# A minibinder against a Pseudoduganella response regulator receiver domain

The starting design is a helical minibinder of 66 residues that lays its second and third helices against a response regulator receiver domain-containing protein from Pseudoduganella. All structures and binding outcomes here are computed predictions, and none comes from an experiment.

Target sequence: MTLPLPRILVVDDNRDAADILAELLTLHGMTARAVYGGAEAIAFAALYEPHLVLLDLGMPEVDGYAVARALRSQPGNQPYIVALTAWDDVATQVRVREAGFNRHVAKPSSLPAILRIIGEHAKVAPDGARAEEPAAPPGGQPPVAG

Starting binder sequence: MEELRRYFTAAELRVFRRRVRRGRDSGDPFEVEIYRVVRFLFSYFVSDEEEAEELEEELVEYFREE

Backbone model:
Amino acid sequence: MTLPLPRILVVDDNRDAADILAELLTLHGMTARAVYGGAEAIAFAALYEPHLVLLDLGMPEVDGYAVARALRSQPGNQPYIVALTAWDDVATQVRVREAGFNRHVAKPSSLPAILRIIGEHAKVAPDGARAEEPAAPPGGQPPVAG
Amino acid sequence: MEELRRYFTAAELRVFRRRVRRGRDSGDPFEVEIYRVVRFLFSYFVSDEEEAEELEEELVEYFREE
């Protein structure tokens, strides 16, 4: 019995880079799609239901942190979200976590490093069920007293 | 080709060749497809411009060997 292919979403306004990365991920046994902007990513993720999102924070006209927060606010499927960033200082780590990213990867990286993260975190349920609890983002509003 | 193989397997390099072939079928100049692959490398894997220039030279040779 084989598991279904994990669904990966690549978000990068550099269309050629996103497309090529998606093709390389497909070569490695994944279902991979590329989108080229923040609004596009939010809209398509609701339909595509990715298991893992590679989100480039280097998009100058796209607030990648706002995109991550928007993905976290969607009902149902909650993907593992990886930030791709040129920055790895403590302030960036805090911003990444607070926006709802699960991890960040400093650029430049390597294809094996990206594949390893996907293999560890883009798990597909055996029956094709959607990702389980919680439906809310990991950094969701803490409960108020009561 | 030795520098490219430090980054990618032969199977991965064939992805680049398929993109060049599709671009040629659509009428894109050869140099445009090389530039697209170089932009990909800069986006994710390479920040050193001298290294990128070396990789670009190898990409030209790799695609010419069609």
């Amino acid at each position: 019995m084989t598991l279904p292919l994990p669904r990966i979403l690549v978000v990068d306004d550099n269309r050629d880079a996103a497309d090529i990365l998606a093709e390389l991920l497909t070569l490695h046994g994944m279902t991979a799609r590329a989108v080229y902007g923040g609004a596009e990513a939010i809209a398509f993720a609701a339909l595509y239901e990715p298991h893992l999102v590679l989100l480039d924070l280097g998009m100058p006209e796209v607030d990648g942190y706002a995109v991550a927060r928007a993905l976290r606010s969607q009902p149902g499927n909650q993907p593992y979200i990886v930030a791709l960033t040129a920055w790895d200082d403590v302030a960036t780590q805090v911003r990444v976590r607070e926006a709802g990213f699960n991890r960040h990867v400093a650029k430049p990286s390597s294809l094996p490093a990206i594949l390893r993260i996907i293999g560890e975190h883009a798990k597909v349920a055996p029956d094709g069920a959607r990702a389980e609890e919680p439906a809310a983002p990991p950094g969701g509003q803490p409960p108020v007293a009561g | 080709m030795e520098e490219l193989r430090r980054y990618f397997t032969a199977a991965e390099l064939r992805v680049f060749r398929r993109r060049v072939r599709r671009g040629r079928d659509s009428g894109d100049p050869f140099e445009v497809e090389i530039y697209r692959v170089v932009r990909f490398l800069f986006s994710y894997f390479v920040s050193d411009e001298e290294e990128a220039e070396e990789l670009e030279e190898e990409l030209v040779e790799y695609f010419r060997e069609e």

On binder helix 2, Glu12 lies against target Leu24, Leu27 and Leu111 and hydrogen bonds to target His28. Binder Val15 meets target Glu23 and Leu24, and binder Phe16 covers target Ile20. Binder Arg19 and Arg22 form salt bridges with target Glu23, and Arg19 also pairs with target Asp16.

On binder helix 3, Arg36 pairs with the same aspartate, while Phe40 spreads over target Ala17, Ile20, Leu21 and Leu24. Binder Ser43, Tyr44, Phe45 and the loop residue Ser47 follow the target stretch from Lys107 to Leu111.

Each step makes one or more swaps in the binder and is compared with the reference, the best design up to that point.

## Helix 3, its neighbours and the following loop

Q: Suppose step 1 swaps in Phe16→Tyr/Tyr44→Ser. Would that be an upgrade for binding?

A: No, it is predicted to be a large downgrade. In the reference, binder Phe16 rests on target Ile20. Binder Tyr44 lies against target Ala17, Leu21 and Leu84, hydrogen bonds to target Asp12, and shares a backbone hydrogen bond with target Ser109. The variant cannot be placed reliably. Serine probably falls short of the tyrosine's site, but the added hydroxyl at position 16 could also hurt.

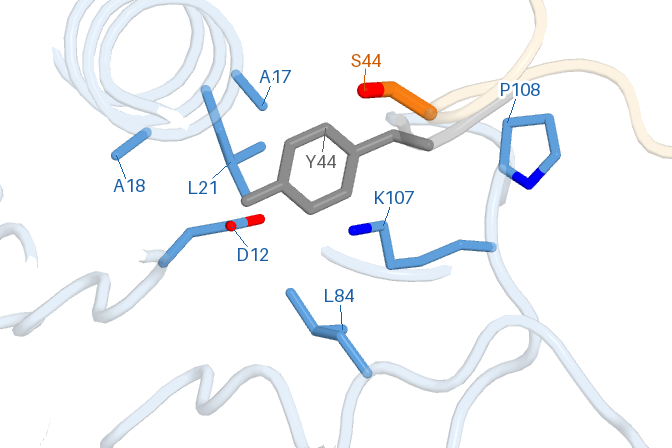
Binder Tyr44→Ser, with the old side chain gray, the new one orange, and target residues including Asp12, Ala17, Leu21 and Leu84 blue. The close-ups each come from a single predicted structure, whose polar contacts are dashed; some don't hold up in repeat predictions, and the text doesn't count them.

Q: What does Val46→Met, step 2, do to the strength of the complex?

A: It weakens the modelled complex. Binder position 46 lies in the loop after helix 3, and both side chains only graze target Pro108. The contacts do not explain the loss.

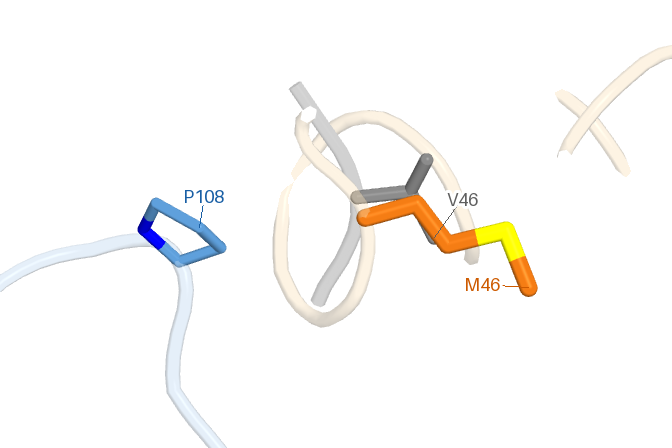
Binder Val46→Met beside target Pro108.

Q: How would Arg19→Leu/Phe40→Gln/Ser43→Tyr, step 3, change the binder's engagement with the target?

A: It greatly weakens predicted engagement, leaving no trustworthy bound arrangement. Leucine cannot reproduce binder Arg19's salt bridges to target Asp16 and Glu23. Glutamine brings a polar amide to the nonpolar patch under binder Phe40. Tyrosine adds bulk where binder Ser43 has a backbone hydrogen bond with target Lys107. Any of these could contribute.

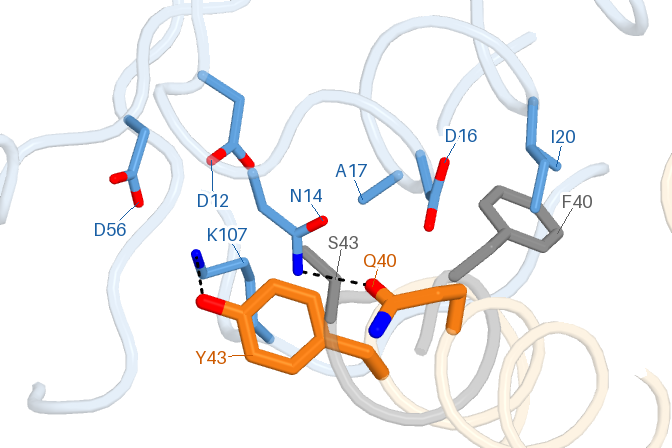
Binder Phe40→Gln/Ser43→Tyr among target residues including Asn14, Ala17, Ile20 and Lys107.

Q: Could Arg36→Lys/Glu50→Arg, step 4, give the binder a tighter hold on the target?

A: Yes, a tighter hold is predicted, and both swaps enter the reference. Binder Lys36 still touches target Asp16, though without the arginine's salt bridge. Binder position 50, on helix 4, has no lasting target contact before or after. The contacts offer no reason for the gain, although a more positive binder may suit this acidic site.

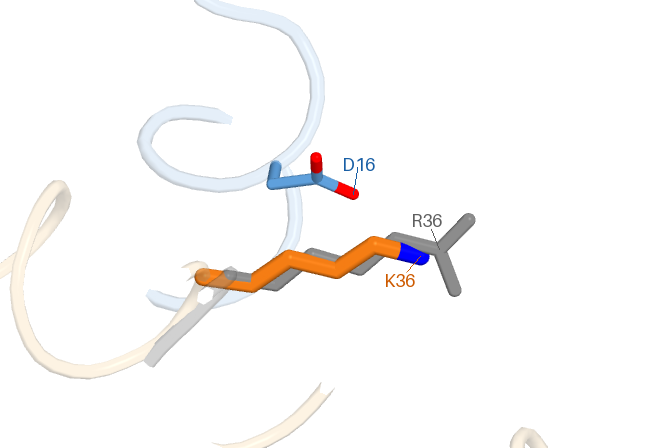
Binder Arg36→Lys beside target Asp16.

## Helices 2 and 3 across the target's nonpolar patch

Q: After Ala11→Pro/Arg39→Asp, step 5, does the binder attach better than before?

A: No, it is expected to attach about as before, and the reference stays. Binder Pro11 settles against target Leu27, which alanine only brushes. Binder Asp39 hydrogen bonds to target Asn14, which arginine scarcely reaches. These new contacts bring no clear net benefit.

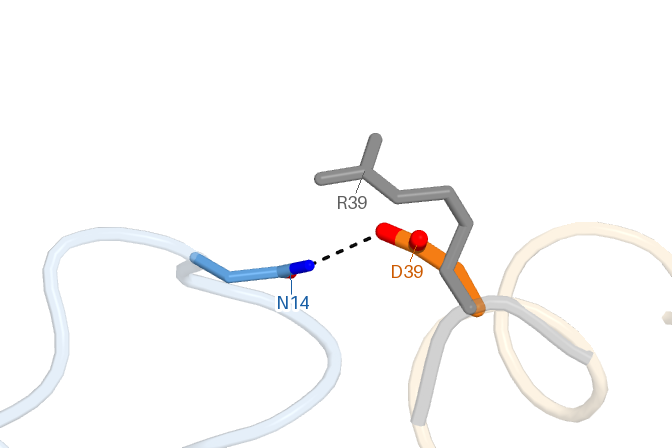
Binder Arg39→Asp beside target Asn14.

Q: How does the Phe16→His variant of step 6 compare with the reference in affinity?

A: Its predicted affinity falls far short. In the reference, binder Phe16 covers target Ile20 and Leu24, whereas the variant has no dependable placement. Histidine is smaller and more polar, so this lone swap suggests that these aliphatic target side chains need a hydrophobic partner.

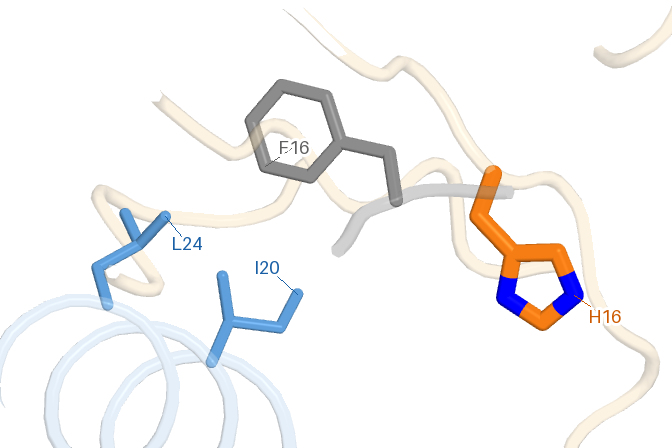
Binder Phe16→His, overlaid on the earlier design's pose, with target Ile20 and Leu24.

Q: Suppose step 7 swaps in Glu2→Arg/Glu3→Val/Phe40→Ile. Would that be an upgrade for binding?

A: Yes, it is a predicted upgrade, and all three swaps carry forward. Binder Ile40 keeps phenylalanine's contacts with target Ala17 and Ile20, gives up target Leu21 and Leu24, and adds target Asp16. Binder Arg19 gains a salt bridge to target Asp19, and binder Tyr44 now leans on target Lys107. Among the losses are binder Lys36's contact with target Asp16 and binder Ser43's backbone hydrogen bond.

Binder positions 2 and 3 make no sustained target contact, but their swaps remove negative charge. The gain could come from fit, charge or both.

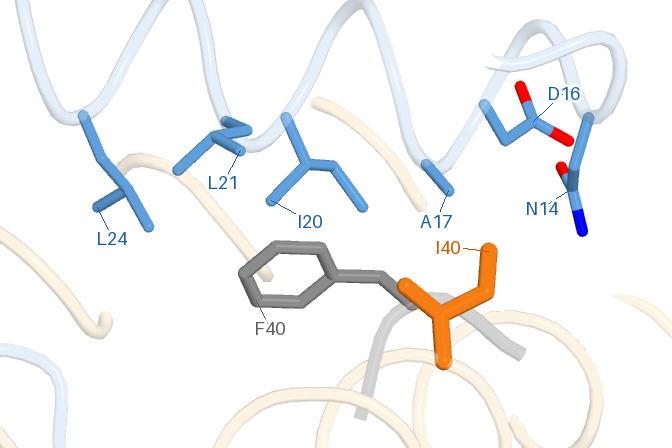
Binder Phe40→Ile with target Asn14, Asp16, Ala17, Ile20, Leu21 and Leu24.

Q: What does Glu12→Phe/Phe45→Met, step 8, do to the strength of the complex?

A: It weakens the computed complex severely, and the binder's position becomes uncertain. Phenylalanine cannot supply binder Glu12's hydrogen bond to target His28. Flexible methionine replaces the ring of binder Phe45, which in the reference nestles against target Leu24, Leu111 and Ile114. Either change may be costly.

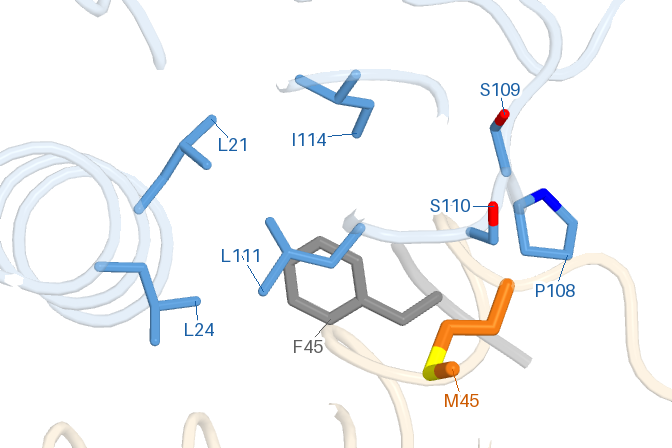
Binder Phe45→Met, overlaid on the earlier design's pose, with target residues including Leu24, Leu111 and Ile114.

Q: How would Ile40→Phe/Ser43→Glu, step 9, change engagement with the target?

A: It weakens predicted engagement. Binder Phe40 recovers its earlier contacts, while binder Arg19 loses target Asp19 and binder Phe45 loses target Leu24. Where serine only skims target Lys107 and Pro108, binder Glu43 forms a salt bridge to that lysine and a hydrogen bond to target Asn14. However, it also sits close to target Asp12 and Asp56. Repulsion may outweigh the new bonds, though the return to phenylalanine could share the blame.

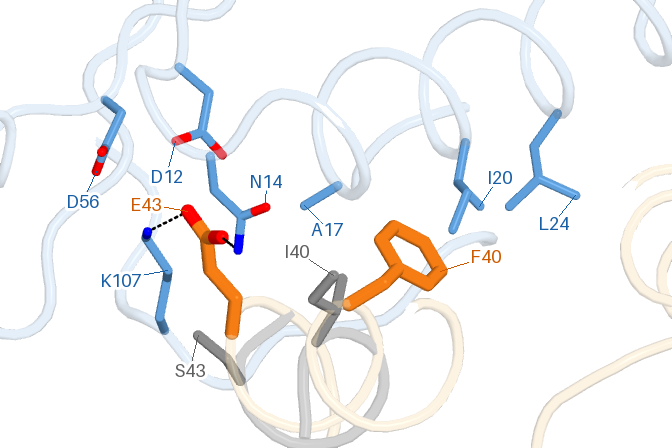
Binder Ile40→Phe/Ser43→Glu with target residues including Asp12, Asn14, Ile20, Asp56 and Lys107.

Q: Could Glu12→Ile, step 10, give the binder a tighter hold?

A: No, the predicted hold is far looser, with no credible docking. Isoleucine might seem a match for target Leu24, Leu27 and Leu111. Yet glutamate already lies against them while also hydrogen bonding to target His28. The site probably favors that combination of an unbranched stem and a polar tip.

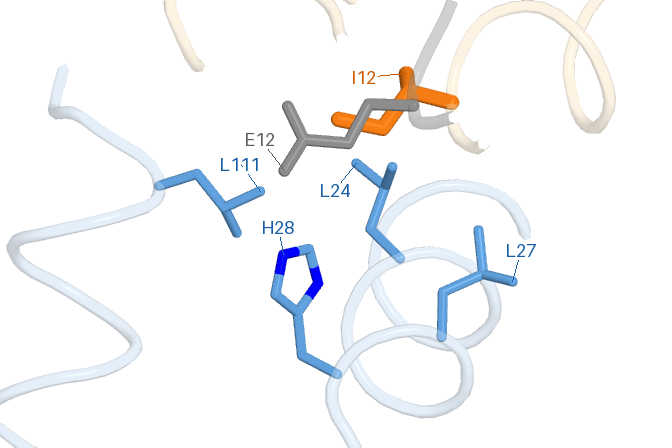
Binder Glu12→Ile with target Leu24, Leu27, His28 and Leu111.

## Along the target helix from Asp16 to His28

Q: After Ile40→Gly, step 11, does the binder attach better than before?

A: No, it is modelled as attaching much less well. Binder Ile40 covers target Asp16, Ala17 and Ile20, whereas glycine makes only glancing contact with Ala17. New contacts elsewhere, such as binder Tyr44 with target Leu84, do not compensate. Glycine probably leaves a gap and may also destabilize helix 3.

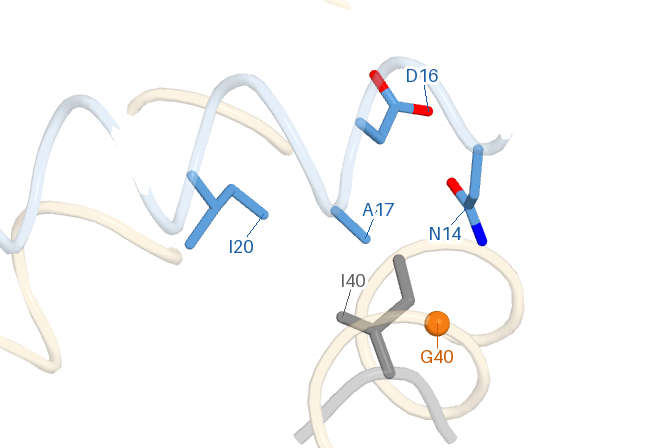
Binder Ile40→Gly with target Asn14, Asp16, Ala17 and Ile20.

Q: How does the Phe16→Trp/Ile40→Gln variant of step 12 compare with the reference in affinity?

A: It falls far short in predicted affinity, and no reliable complex emerges. In the reference, binder Phe16 and Ile40 both press on target Ile20. Tryptophan may be too bulky there and glutamine too polar, but their effects cannot be separated.

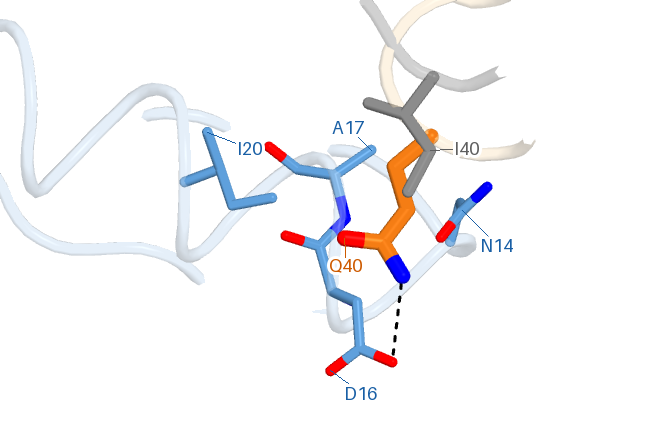
Binder Ile40→Gln with target Asn14, Asp16, Ala17 and Ile20.

Q: Suppose step 13 swaps in Val15→Leu. Would that be an upgrade for binding?

A: No, the prediction is more of a wash, so valine stays. Binder Leu15 keeps contact with target Glu23 and trades target Leu24 for Leu27. Binder Arg22 also pairs with target Glu23, and binder Val37 reaches target Ile20. This spot on helix 2 appears to accept either aliphatic side chain.

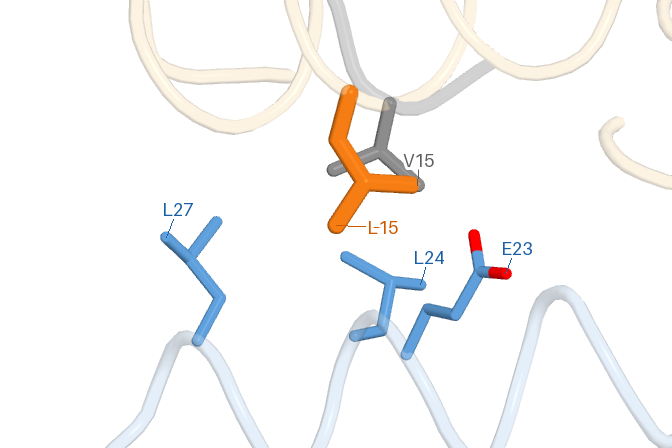
Binder Val15→Leu with target Glu23, Leu24 and Leu27.

Q: What does Glu12→Ile/Tyr44→Val/Phe45→Tyr, step 14, do to the strength of the complex?

A: It sharply weakens the predicted complex, whose geometry is left unresolved. The swap at binder position 12 is very damaging alone, so little can be concluded about the others. Valine lacks the hydroxyl that binder Tyr44 can offer target Asp12. Tyrosine at position 45 adds a hydroxyl to a ring that faces nonpolar target Leu24, Leu111 and Ile114.

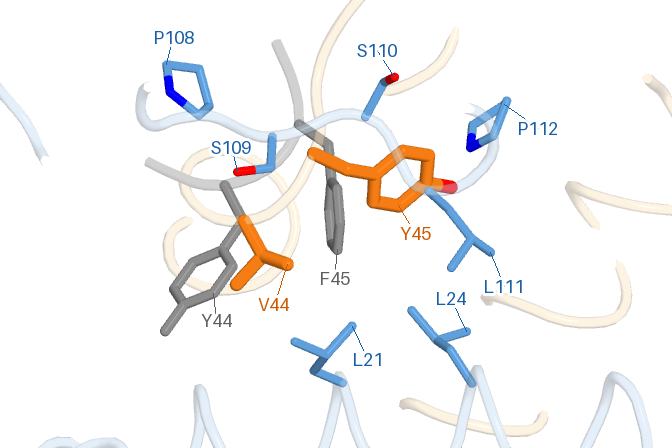
Binder Tyr44→Val/Phe45→Tyr with target residues including Leu21, Leu24, Ser109 and Leu111.

Q: How would Ile40→Leu, step 15, change engagement with the target?

A: It greatly weakens computed engagement. Binder Leu40 keeps target Ala17 but loses target Asp16 and Ile20, while binder Tyr44 picks up target Leu84. Leucine matches isoleucine in size and branches one carbon farther out, so shape seems to matter. Isoleucine and phenylalanine both reach target Ile20, which may be why they are tolerated.

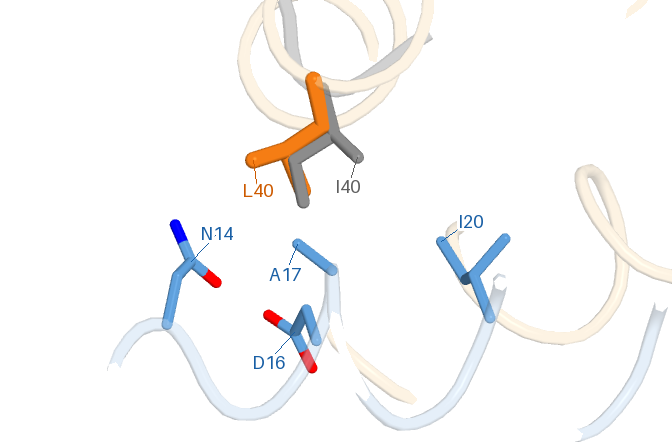
Binder Ile40→Leu with target Asn14, Asp16, Ala17 and Ile20.

Q: Could Ile40→Asp/Ser47→Thr, step 16, give the binder a tighter hold?

A: No, a much looser hold is expected. Binder Asp40 still touches target Asp16 and Ala17 and gains a hydrogen bond to target Asn14, but it loses target Ile20. Binder Thr47 meets target Pro108 more fully than serine does. Lost hydrophobic cover and repulsion between the neighbouring aspartates are plausible causes, though neither swap is tested alone.

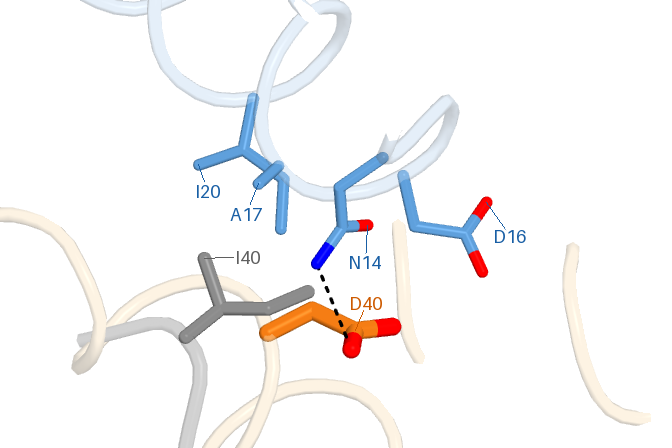
Binder Ile40→Asp with target Asn14, Asp16, Ala17 and Ile20.

## Binder loops beyond the contact surface

Q: After Glu66→Gln, step 17, does the binder attach better than before?

A: Yes, it is predicted to attach better, and it becomes the reference. Neither side chain at the binder's C-terminus stays in touch with the target, so contacts do not explain the gain. Removing a negative charge may ease long-range repulsion from the acidic site.

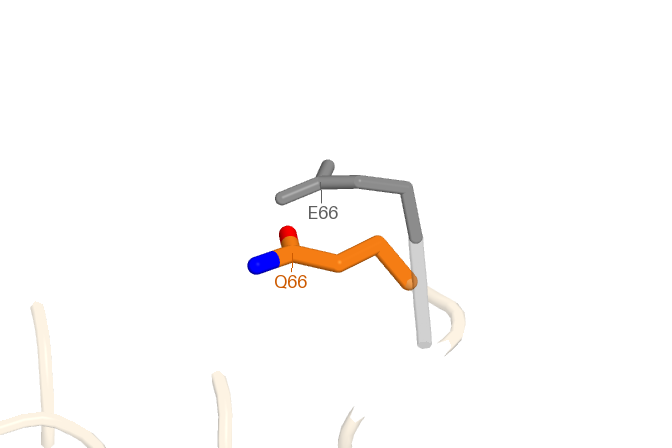
Binder Glu66→Gln, with no target residue near enough to draw.

Q: How does the Pro29→Ser variant of step 18 compare with the reference in affinity?

A: Its predicted affinity falls short, so proline stays. Binder position 29 has no persistent target contact in either form, and the only new contact is binder Tyr44 with target Leu21. That does not account for the loss. Proline may stiffen the loop that links the two binding helices.

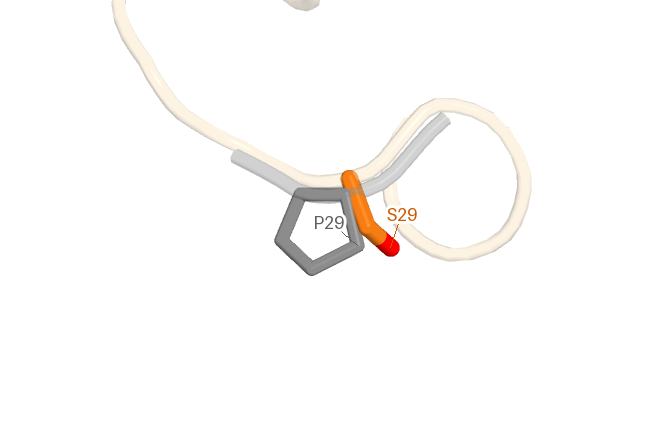
Binder Pro29→Ser, with no target residue near enough to draw.

## The whole interface

The best design overall comes from step 17 and is predicted to bind far better than the start. It carries Glu2→Arg/Glu3→Val/Arg36→Lys/Phe40→Ile/Glu50→Arg/Glu66→Gln, and its interface is modelled with confidence.

Final binder sequence: MRVLRRYFTAAELRVFRRRVRRGRDSGDPFEVEIYKVVRILFSYFVSDEREAEELEEELVEYFREQ

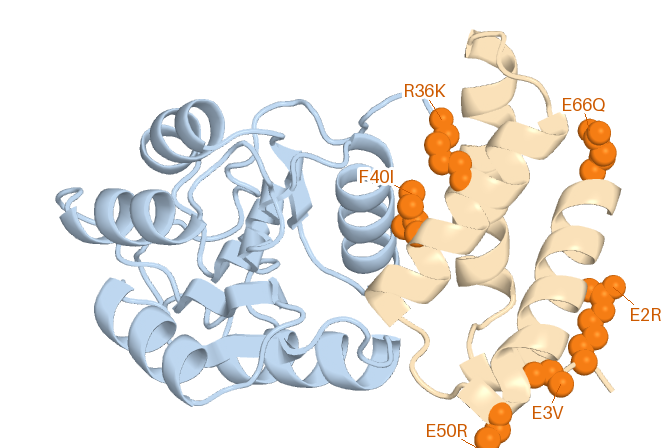
The whole final complex, with the target pale blue, the binder pale orange, and side chains that differ from the start as orange spheres.

The predictions favor a closely fitted hydrophobic centre. Binder Phe16 covers target Ile20 and Leu24, and binder Ile40 covers target Asp16, Ala17 and Ile20. Phenylalanine is also workable at position 40. Binder Phe45 fits among target Leu21, Leu24, Leu111 and Ile114.

Beside this centre, they favor side chains that combine packing with a hydrogen bond: binder Glu12 toward target His28, and binder Tyr44 toward target Asp12, with its backbone bonded to target Ser109. The case for Tyr44 and Phe45 is less direct, since neither is swapped alone.

At the rim, positive side chains suit the target's acids. In the final model, binder Arg18 pairs with target Glu23, binder Arg19 with target Asp19 and Glu23, and binder Lys36 with target Asp16. Every retained step also removes a glutamate outside the interface. Less negative charge may therefore help, although step 5 adds some without clear cost.

The predictions argue against histidine at binder position 16, isoleucine at 12, and glycine or leucine at 40, and less strongly against methionine at 46 and serine at 29. Combined swaps also cast doubt on polar side chains at 40 and on acids placed beside the target's aspartates, even when they gain a hydrogen bond.